The surface in question on this STAS/SEC14 domain-containing protein from Rhodospirillales is mostly helical. One stretch mixes leucine and valine with charged arginine and aspartate side chains, while another offers a greasy patch of phenylalanine and valine.

Target sequence: MGISWKIHKAENLVSFSVFGQSSLLETVDALRDLATAPDFRSGMRRLYVCDDDLTAAPGLDSTQGAFVDVLGFQIAKMFDHPATAALVYRRDNTVAADRFANTARVCDEIYARDGKGPMDRKVFEDIEDAVAWLNLPPGFRPL

Starting nanobody: DVQLVESGGGLVQPGGSLRLSCAASESIASIDFMAWYRQGPGEQRELVAVILSGGGAVYADSVKGRFTISRDNAKNMVYLLMSNLRPEDTAVYYCNRLIGGPWGQGTQVTVSS

The predicted pose of the binder on its target:
Amino acid sequence: MGISWKIHKAENLVSFSVFGQSSLLETVDALRDLATAPDFRSGMRRLYVCDDDLTAAPGLDSTQGAFVDVLGFQIAKMFDHPATAALVYRRDNTVAADRFANTARVCDEIYARDGKGPMDRKVFEDIEDAVAWLNLPPGFRPL
Amino acid sequence: DVQLVESGGGLVQPGGSLRLSCAASESIASIDFMAWYRQGPGEQRELVAVILSGGGAVYADSVKGRFTISRDNAKNMVYLLMSNLRPEDTAVYYCNRLIGGPWGQGTQVTVSS
């Protein structure tokens, strides 16, 4: 699984492109670069756009899946609570669905222990619906 | 920033063992995820193991069952116990937090018959 990001400072937003063909190290490196980016702010909202070809990487098993879950949780900790997150993936993309559902469950459990409500997140199949939900102009190009 | 110093590397025969140490300049008790990485000759750096503040650990498939990551928050130390070493484990090993923080110099592990 791979990830890339873009900061939209004016929109208080970080957009993520999630795609199938990349190493876990490339994902870690991208997140380390984001954490130190000059324009990054923990109060920014998130938009994830999953590529249609997002699948389990060749050789990805329960161990590599656990690394990905750790990375998903680490991303959530980079942002303030309740940082808004819009997630765009096809309904039949079971890899994306399982990954984001597991991360959300773990994050919400931790927030609850801290006396906080759940993540402010919503799933969309259409990027324009996510753009509208984030109150961004129609045709906004996140990537 | 937490500064990290790796040590304990060396030359070892296949099947041997080494224990790598990572000394942190500050408390690591509040750092949720500490990790070991390695970079072989002509290769990209790869994630080897992650340890959570609560002690849970996750391993790359290539080292699972042979390596053990641990942390001692009281001593600000992270360890990698490597057993049954193979030539493909030859690399410079780095300790860091999972996300963020500067890289140390690493410690060289060479597995050679």
């Amino acid at each position: 699984m791979g990830i890339s990001w873009k900061i939209h400072k004016a929109e208080n937003l970080v957009s993520f492109s999630v795609f199938g063909q990349s190493s876990l190290l490339e994902t870690v490196d991208a997140l380390r670069d984001l954490a130190t980016a000059p324009d990054f702010r923990s109060g920014m909202r998130r938009l994830y756009v999953c590529d249609d070809d997002l699948t389990a990487a060749p050789g990805l098993d329960s161990t590599q899946g656990a690394f990905v879950d750790v990375l998903g949780f680490q991303i959530a900790k980079m942002f303030d609570h309740p940082a808004t997150a819009a997630l765009v993936y096809r309904r039949d993309n079971t890899v994306a669905a399982d990954r984001f559902a597991n991360t959300a469950r773990v994050c919400d459990e931790i927030y609850a222990r801290d006396g906080k409500g759940p993540m402010d997140r919503k799933v969309f199949e259409d990027i324009e619906d996510a753009v509208a939900w984030l109150n961004l102009p129609p045709g906004f190009r996140p990537l | 920033d937490v500064q990290l110093v790796e040590s304990g590397g060396g030359l070892v025969q296949p099947g041997g063992s080494l224990r790598l140490s990572c000394a942190a300049s500050e408390s690591i008790a509040s750092i949720d995820f500490m990790a070991w990485y390695r970079q072989g000759p002509g290769e990209q750096r790869e994630l080897v193991a992650v340890i959570l503040s609560g002690g849970g650990a996750v391993y790359a498939d290539s080292v699972k069952g042979r390596f053990t990551i641990s942390r001692d928050n009281a001593k600000n130390m992270v360890y990698l116990l490597m057993s049954n070493l193979r030539p493909e484990d030859t690399a410079v090993y780095y300790c860091n937090r999972l996300i963020g923080g500067p890289w140390g110099q690493g410690t060289q592990v060479t597995v050679s018959s």

None of these binders was made or tested, so every structure and binding effect here is a prediction. Residues are numbered sequentially along each chain, without an antibody numbering scheme, and all mutations are in the binder. The starting nanobody, which served as the first lead, had no reliable pose on the target.

Step 1 was I99L, which moved the branch point of a hydrophobic CDR3 side chain with no assignable contacts. With it applied, predicted binding was roughly maintained. The pose remained unresolved, and the starting design stayed the current lead.

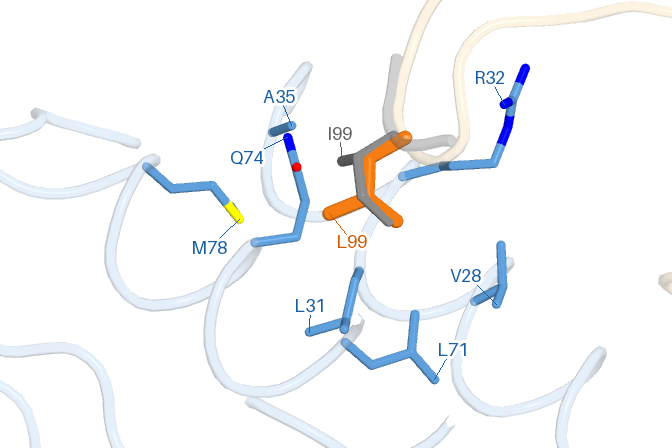
I99L near target Arg32, Gln74 and Met78, with the old side chain in gray, the new one in orange and target residues in blue. Dashes in these pictures mark polar contacts in a single prediction; the description keeps to bonds found in a majority of the models.

Step 2 combined D32T and F33R in CDR1 with N96H in CDR3, all at positions without known partners. With these present, the binder's hold was expected to loosen. No dependable pose emerged to explain why, though trading an aromatic ring for a charge may have removed useful hydrophobic surface.

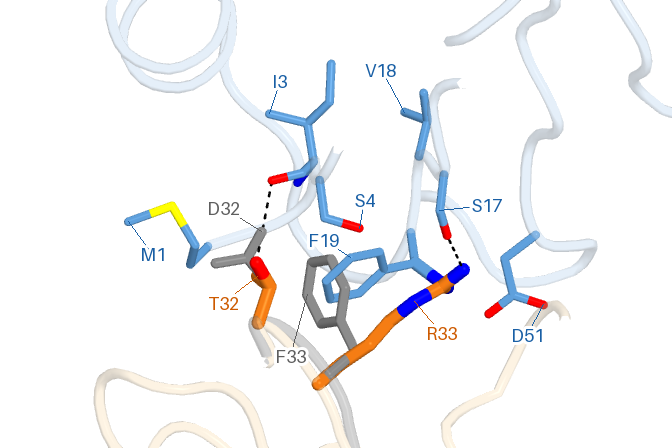
F33R and D32T near target Met1, Phe19 and Asp51, with the old binder laid onto the new pose.

Step 3, again from the start, made D32S and F33Y in CDR1 and introduced polar side chains in CDR3 through I99S and G101Q. The computed effect on binding was unfavorable. Neither version docked convincingly, so the loss could not be traced to a contact.

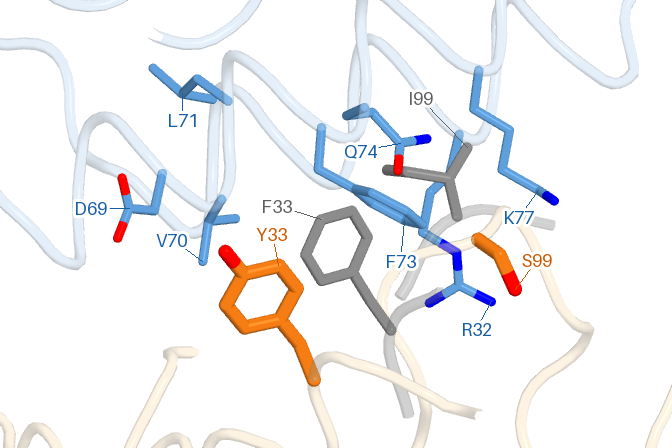
F33Y and I99S with target Val70, Phe73 and Gln74.

Step 4 replaced two of the starting design's hydrophobic loop residues through F33N and I99S, alongside N96Y and G101E. The prediction was a probable impairment. Losing nonpolar surface is a plausible cause, but there was no trustworthy interface to check it against.

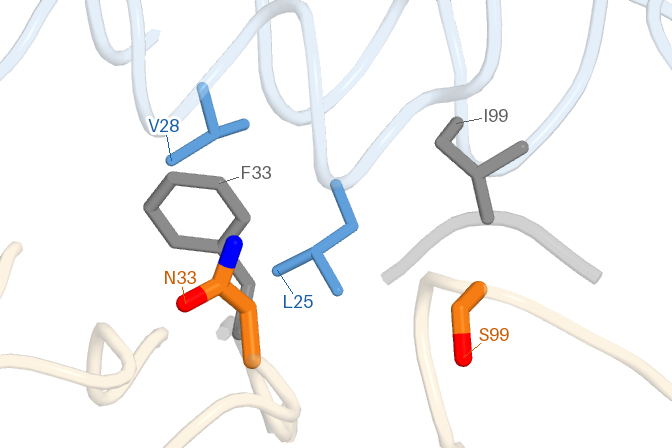
I99S and F33N near target Leu25 and Val28, with the old binder laid onto the new pose.

Step 5 changed one residue in each loop: D32Q in CDR1, Y59M in CDR2 and I99N in CDR3. This combination was modelled to impair binding. Contacts again offered no explanation, and the starting sequence remained the current lead.

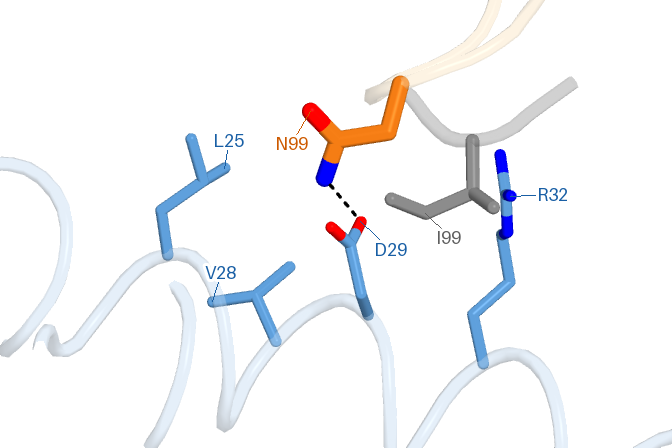
I99N near target Val28, Asp29 and Arg32, with the old binder laid onto the new pose.

Step 6 brought together F33Y in CDR1, L52K and Y59S in CDR2, and L98I in CDR3, none at a position with established contacts. Relative to the current lead, the set was predicted to favor complex formation strongly, and all four mutations were carried forward.

A defined pose now appeared. The binder's Tyr33 and Ile98 both rested against target Val70 and Phe73, and Ile98 also lay against target Gln74, forming a hydrogen bond to it through its own backbone. Binder Ser59 only grazed target Thr63 and Phe67, while Lys52 had no consistent partner. An aromatic ring and a branched hydrocarbon suit such a greasy patch, which makes positions 33 and 98 the likeliest explanation. Neither was isolated, however, and F33Y had not been enough in the company it kept in step 3.

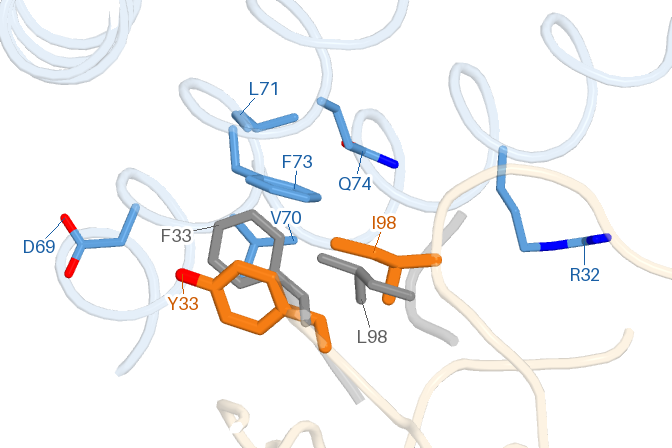
L98I and F33Y with target Val70, Phe73 and Gln74.

Step 7 made Y33K, S59G, G100N and G101A. Binder Tyr33 had covered target Val70 and Phe73, Ser59 had its glancing contacts, and both CDR3 glycines had brushed target Arg32 and Thr36. With these mutations applied, predicted binding was greatly reduced, and the set was dropped. The pose was lost too. Lysine probably made a poor substitute for a ring on a nonpolar surface, and side chains in place of glycine may have restricted the loop's shape.

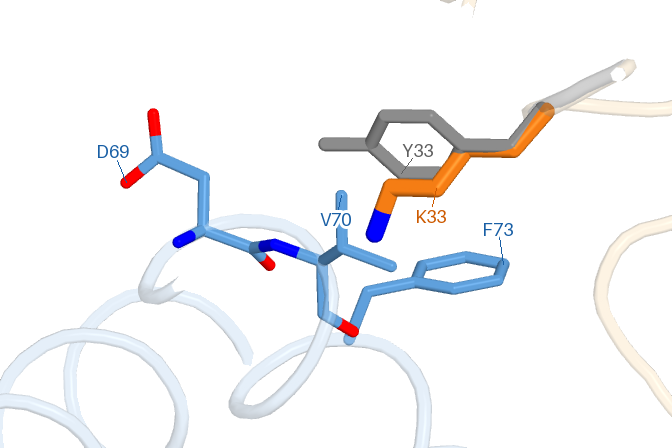
Y33K beside target Asp69, Val70 and Phe73, with the variant laid onto the earlier design's pose.

Step 8 was D32S alone, at a CDR1 aspartate that leaned on target Phe73. With serine there, the binder's grip was expected to hold about steady, so the current lead was unchanged. Serine touched the same ring, suggesting that this contact did not need a negative charge.

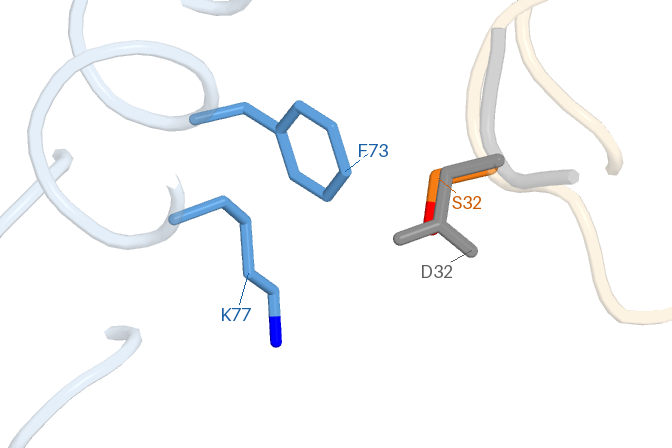
D32S beside target Phe73 and Lys77.

Step 9 combined Y33K, I98L, G100S and G101E, changing two residues that sat on target Val70 and Phe73 and the two glycines near target Arg32. The modelled effect was strongly unfavorable. No clear pose survived. Disturbing both the hydrophobic contacts and the flexible glycines could account for that, although their shares cannot be separated.

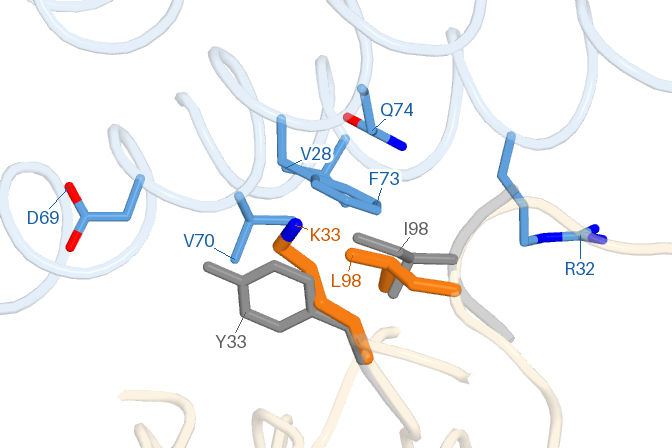
I98L and Y33K near target Val70, Phe73 and Gln74, with the variant laid onto the earlier design's pose.

Step 10 made D32L, Y33F, G54E and I98L. The binder's Asp32, Tyr33 and Ile98 had all met target Phe73, whereas Gly54 in CDR2 had no lasting contact. The prediction was a probable impairment, and a large one. The binder no longer settled into place even though all three replacements at contact positions were hydrophobic. Greasiness alone therefore seemed insufficient: the tyrosine hydroxyl or the branching at 98 may have mattered, as may the other two changes.

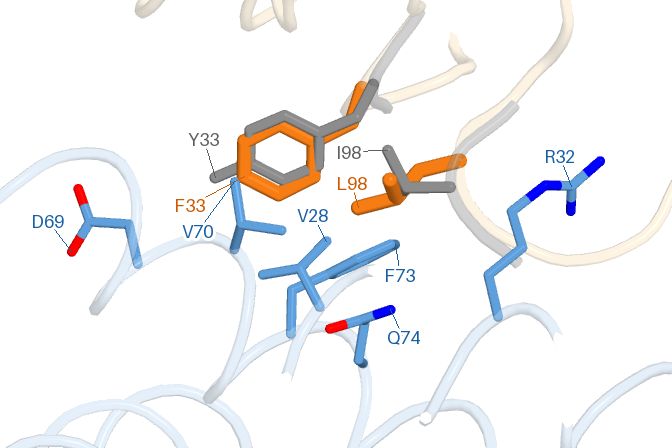
I98L and Y33F with target Val70, Phe73 and Gln74.

Step 11 was D32N, turning the aspartate beside target Phe73 into its neutral amide. The swap is worth a look because, conservative as it was, it impaired predicted binding and was left behind. Asparagine still met Phe73, so the contacts did not explain the result. Nor did charge loss alone, since serine had been tolerated.

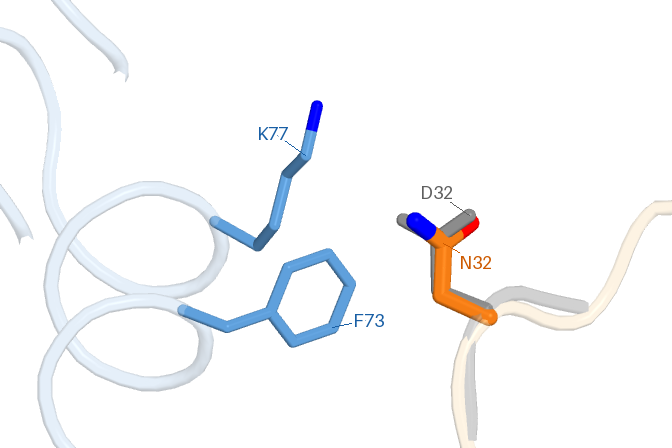
D32N beside target Phe73 and Lys77.

Step 12 lengthened that same aspartate with D32E and trimmed two side chains with V58A and I98V. Val58 in CDR2 had rested on target Ala66 and Phe67, and Ile98 on target Val70, Phe73 and Gln74. Relative to the current lead, the trio seemed to favor complex formation in the model, and it was kept.

Glu32 stayed on target Phe73, while Ala58 only skimmed its former partners. Val98 no longer packed against target Gln74 but retained the backbone hydrogen bond and both hydrophobic contacts. Elsewhere, binder Val50 gained a contact with target Phe67. Smaller side chains may have let the surfaces settle together differently, though no single mutation can take the credit.

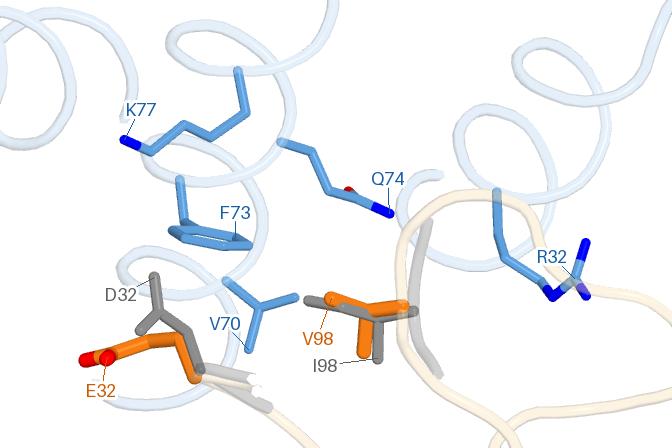
I98V and D32E with target Val70, Phe73, Gln74 and Lys77.

Step 13 was R97F, at a CDR3 arginine that lightly touched target Arg32. With it applied, predicted binding was enhanced, and this variant became the current lead. Phenylalanine made equally slight contact, so extra packing was not an evident cause. Removing a positive charge near the target's arginine may have eased repulsion, or the ring may have steadied the loop.

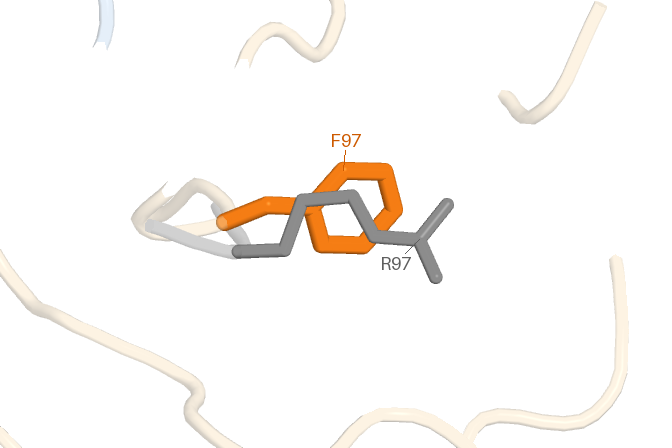
R97F, with no target residue close enough to be drawn.

Step 14 combined Y33F, G54E, V98L and I99F. Binder Tyr33 and Val98 had shared target Val70 and Phe73, and Ile99 had nestled among target Phe73, Gln74, Lys77 and Met78, while Gly54 lacked a regular partner. With these mutations present, the hold was expected to loosen sharply. The pose became uncertain, perhaps because larger residues at 98 and 99 crowded the helix or because the tyrosine hydroxyl was gone.

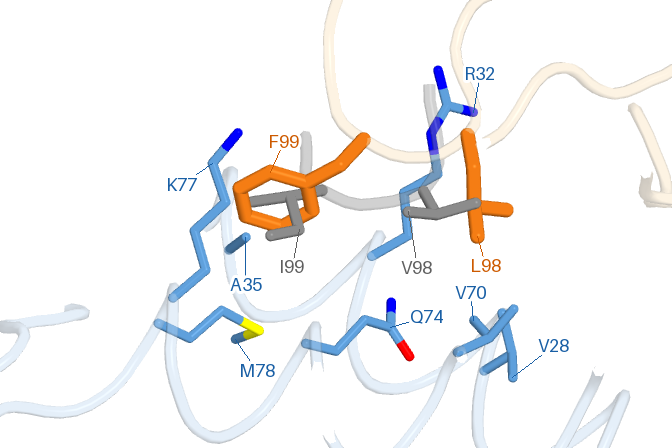
I99F and V98L with target Val70, Gln74, Lys77 and Met78.

Step 15 repeated V98L and I99F at those helix contacts, this time with S59Y and G101S. Binder Ser59 had grazed target Thr63 and Phe67, and the Gly101 backbone had hydrogen-bonded to target Arg32. The computed effect was again strongly unfavorable, with no reliable pose. Tyr33 was intact this time, which pointed toward the shared CDR3 mutations without ruling out the other two.

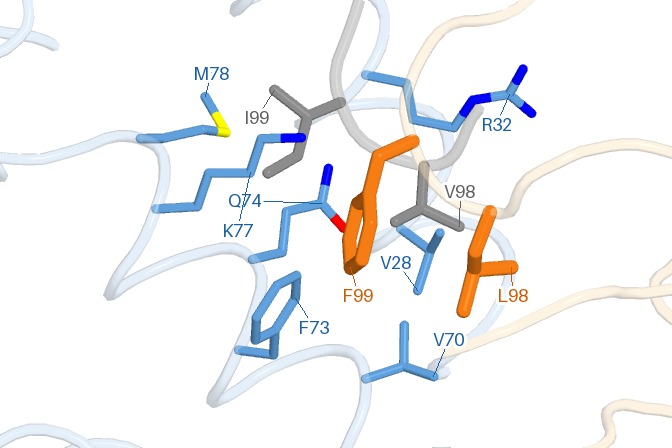
I99F and V98L with target Val70, Phe73, Gln74 and Met78.

The best design overall came from step 13. It carried D32E, F33Y, L52K, V58A, Y59S, R97F and L98V, and was predicted to bind far better than the start, with a confidently modelled interface.

Final sequence: DVQLVESGGGLVQPGGSLRLSCAASESIASIEYMAWYRQGPGEQRELVAVIKSGGGAASADSVKGRFTISRDNAKNMVYLLMSNLRPEDTAVYYCNFVIGGPWGQGTQVTVSS

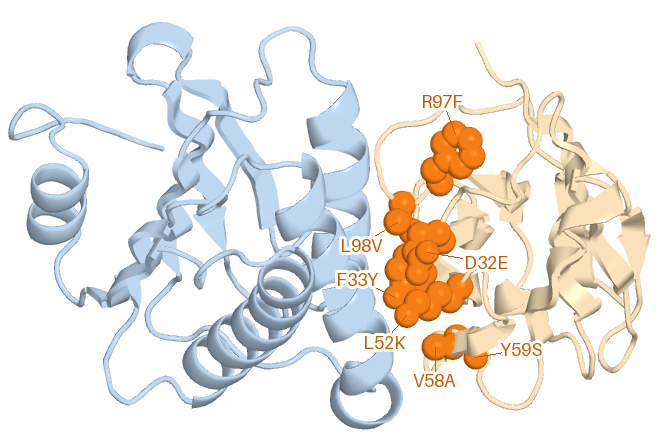
The final complex, with the target in pale blue, the binder in pale orange and side chains that differ from the start as orange spheres.

For this target, the predictions favor a binder that covers the Val70 and Phe73 patch with tyrosine at 33 and a compact, beta-branched valine or isoleucine at 98, whose backbone bonds to target Gln74. Binder Glu32 flanks target Phe73, and Ile99 extends the contact to target Lys77 and Met78. Nonpolar Leu47 and Val50 on the binder cover target Phe67.

On the charged stretch, the favored design meets target Arg32 with backbone hydrogen bonds from Gly100 and Gly101 and with the framework rings of Tyr37 and Trp103. Binder Arg45 forms salt bridges with target Asp29 and Asp33, despite lying near the like charge of Arg32. At binder position 97, the predictions prefer phenylalanine to arginine, and at 32 they disfavor asparagine. They also argue against lysine at 33, leucine at 98, phenylalanine at 99 and replacing the two glycines, although those warnings rest on mutations made in combination.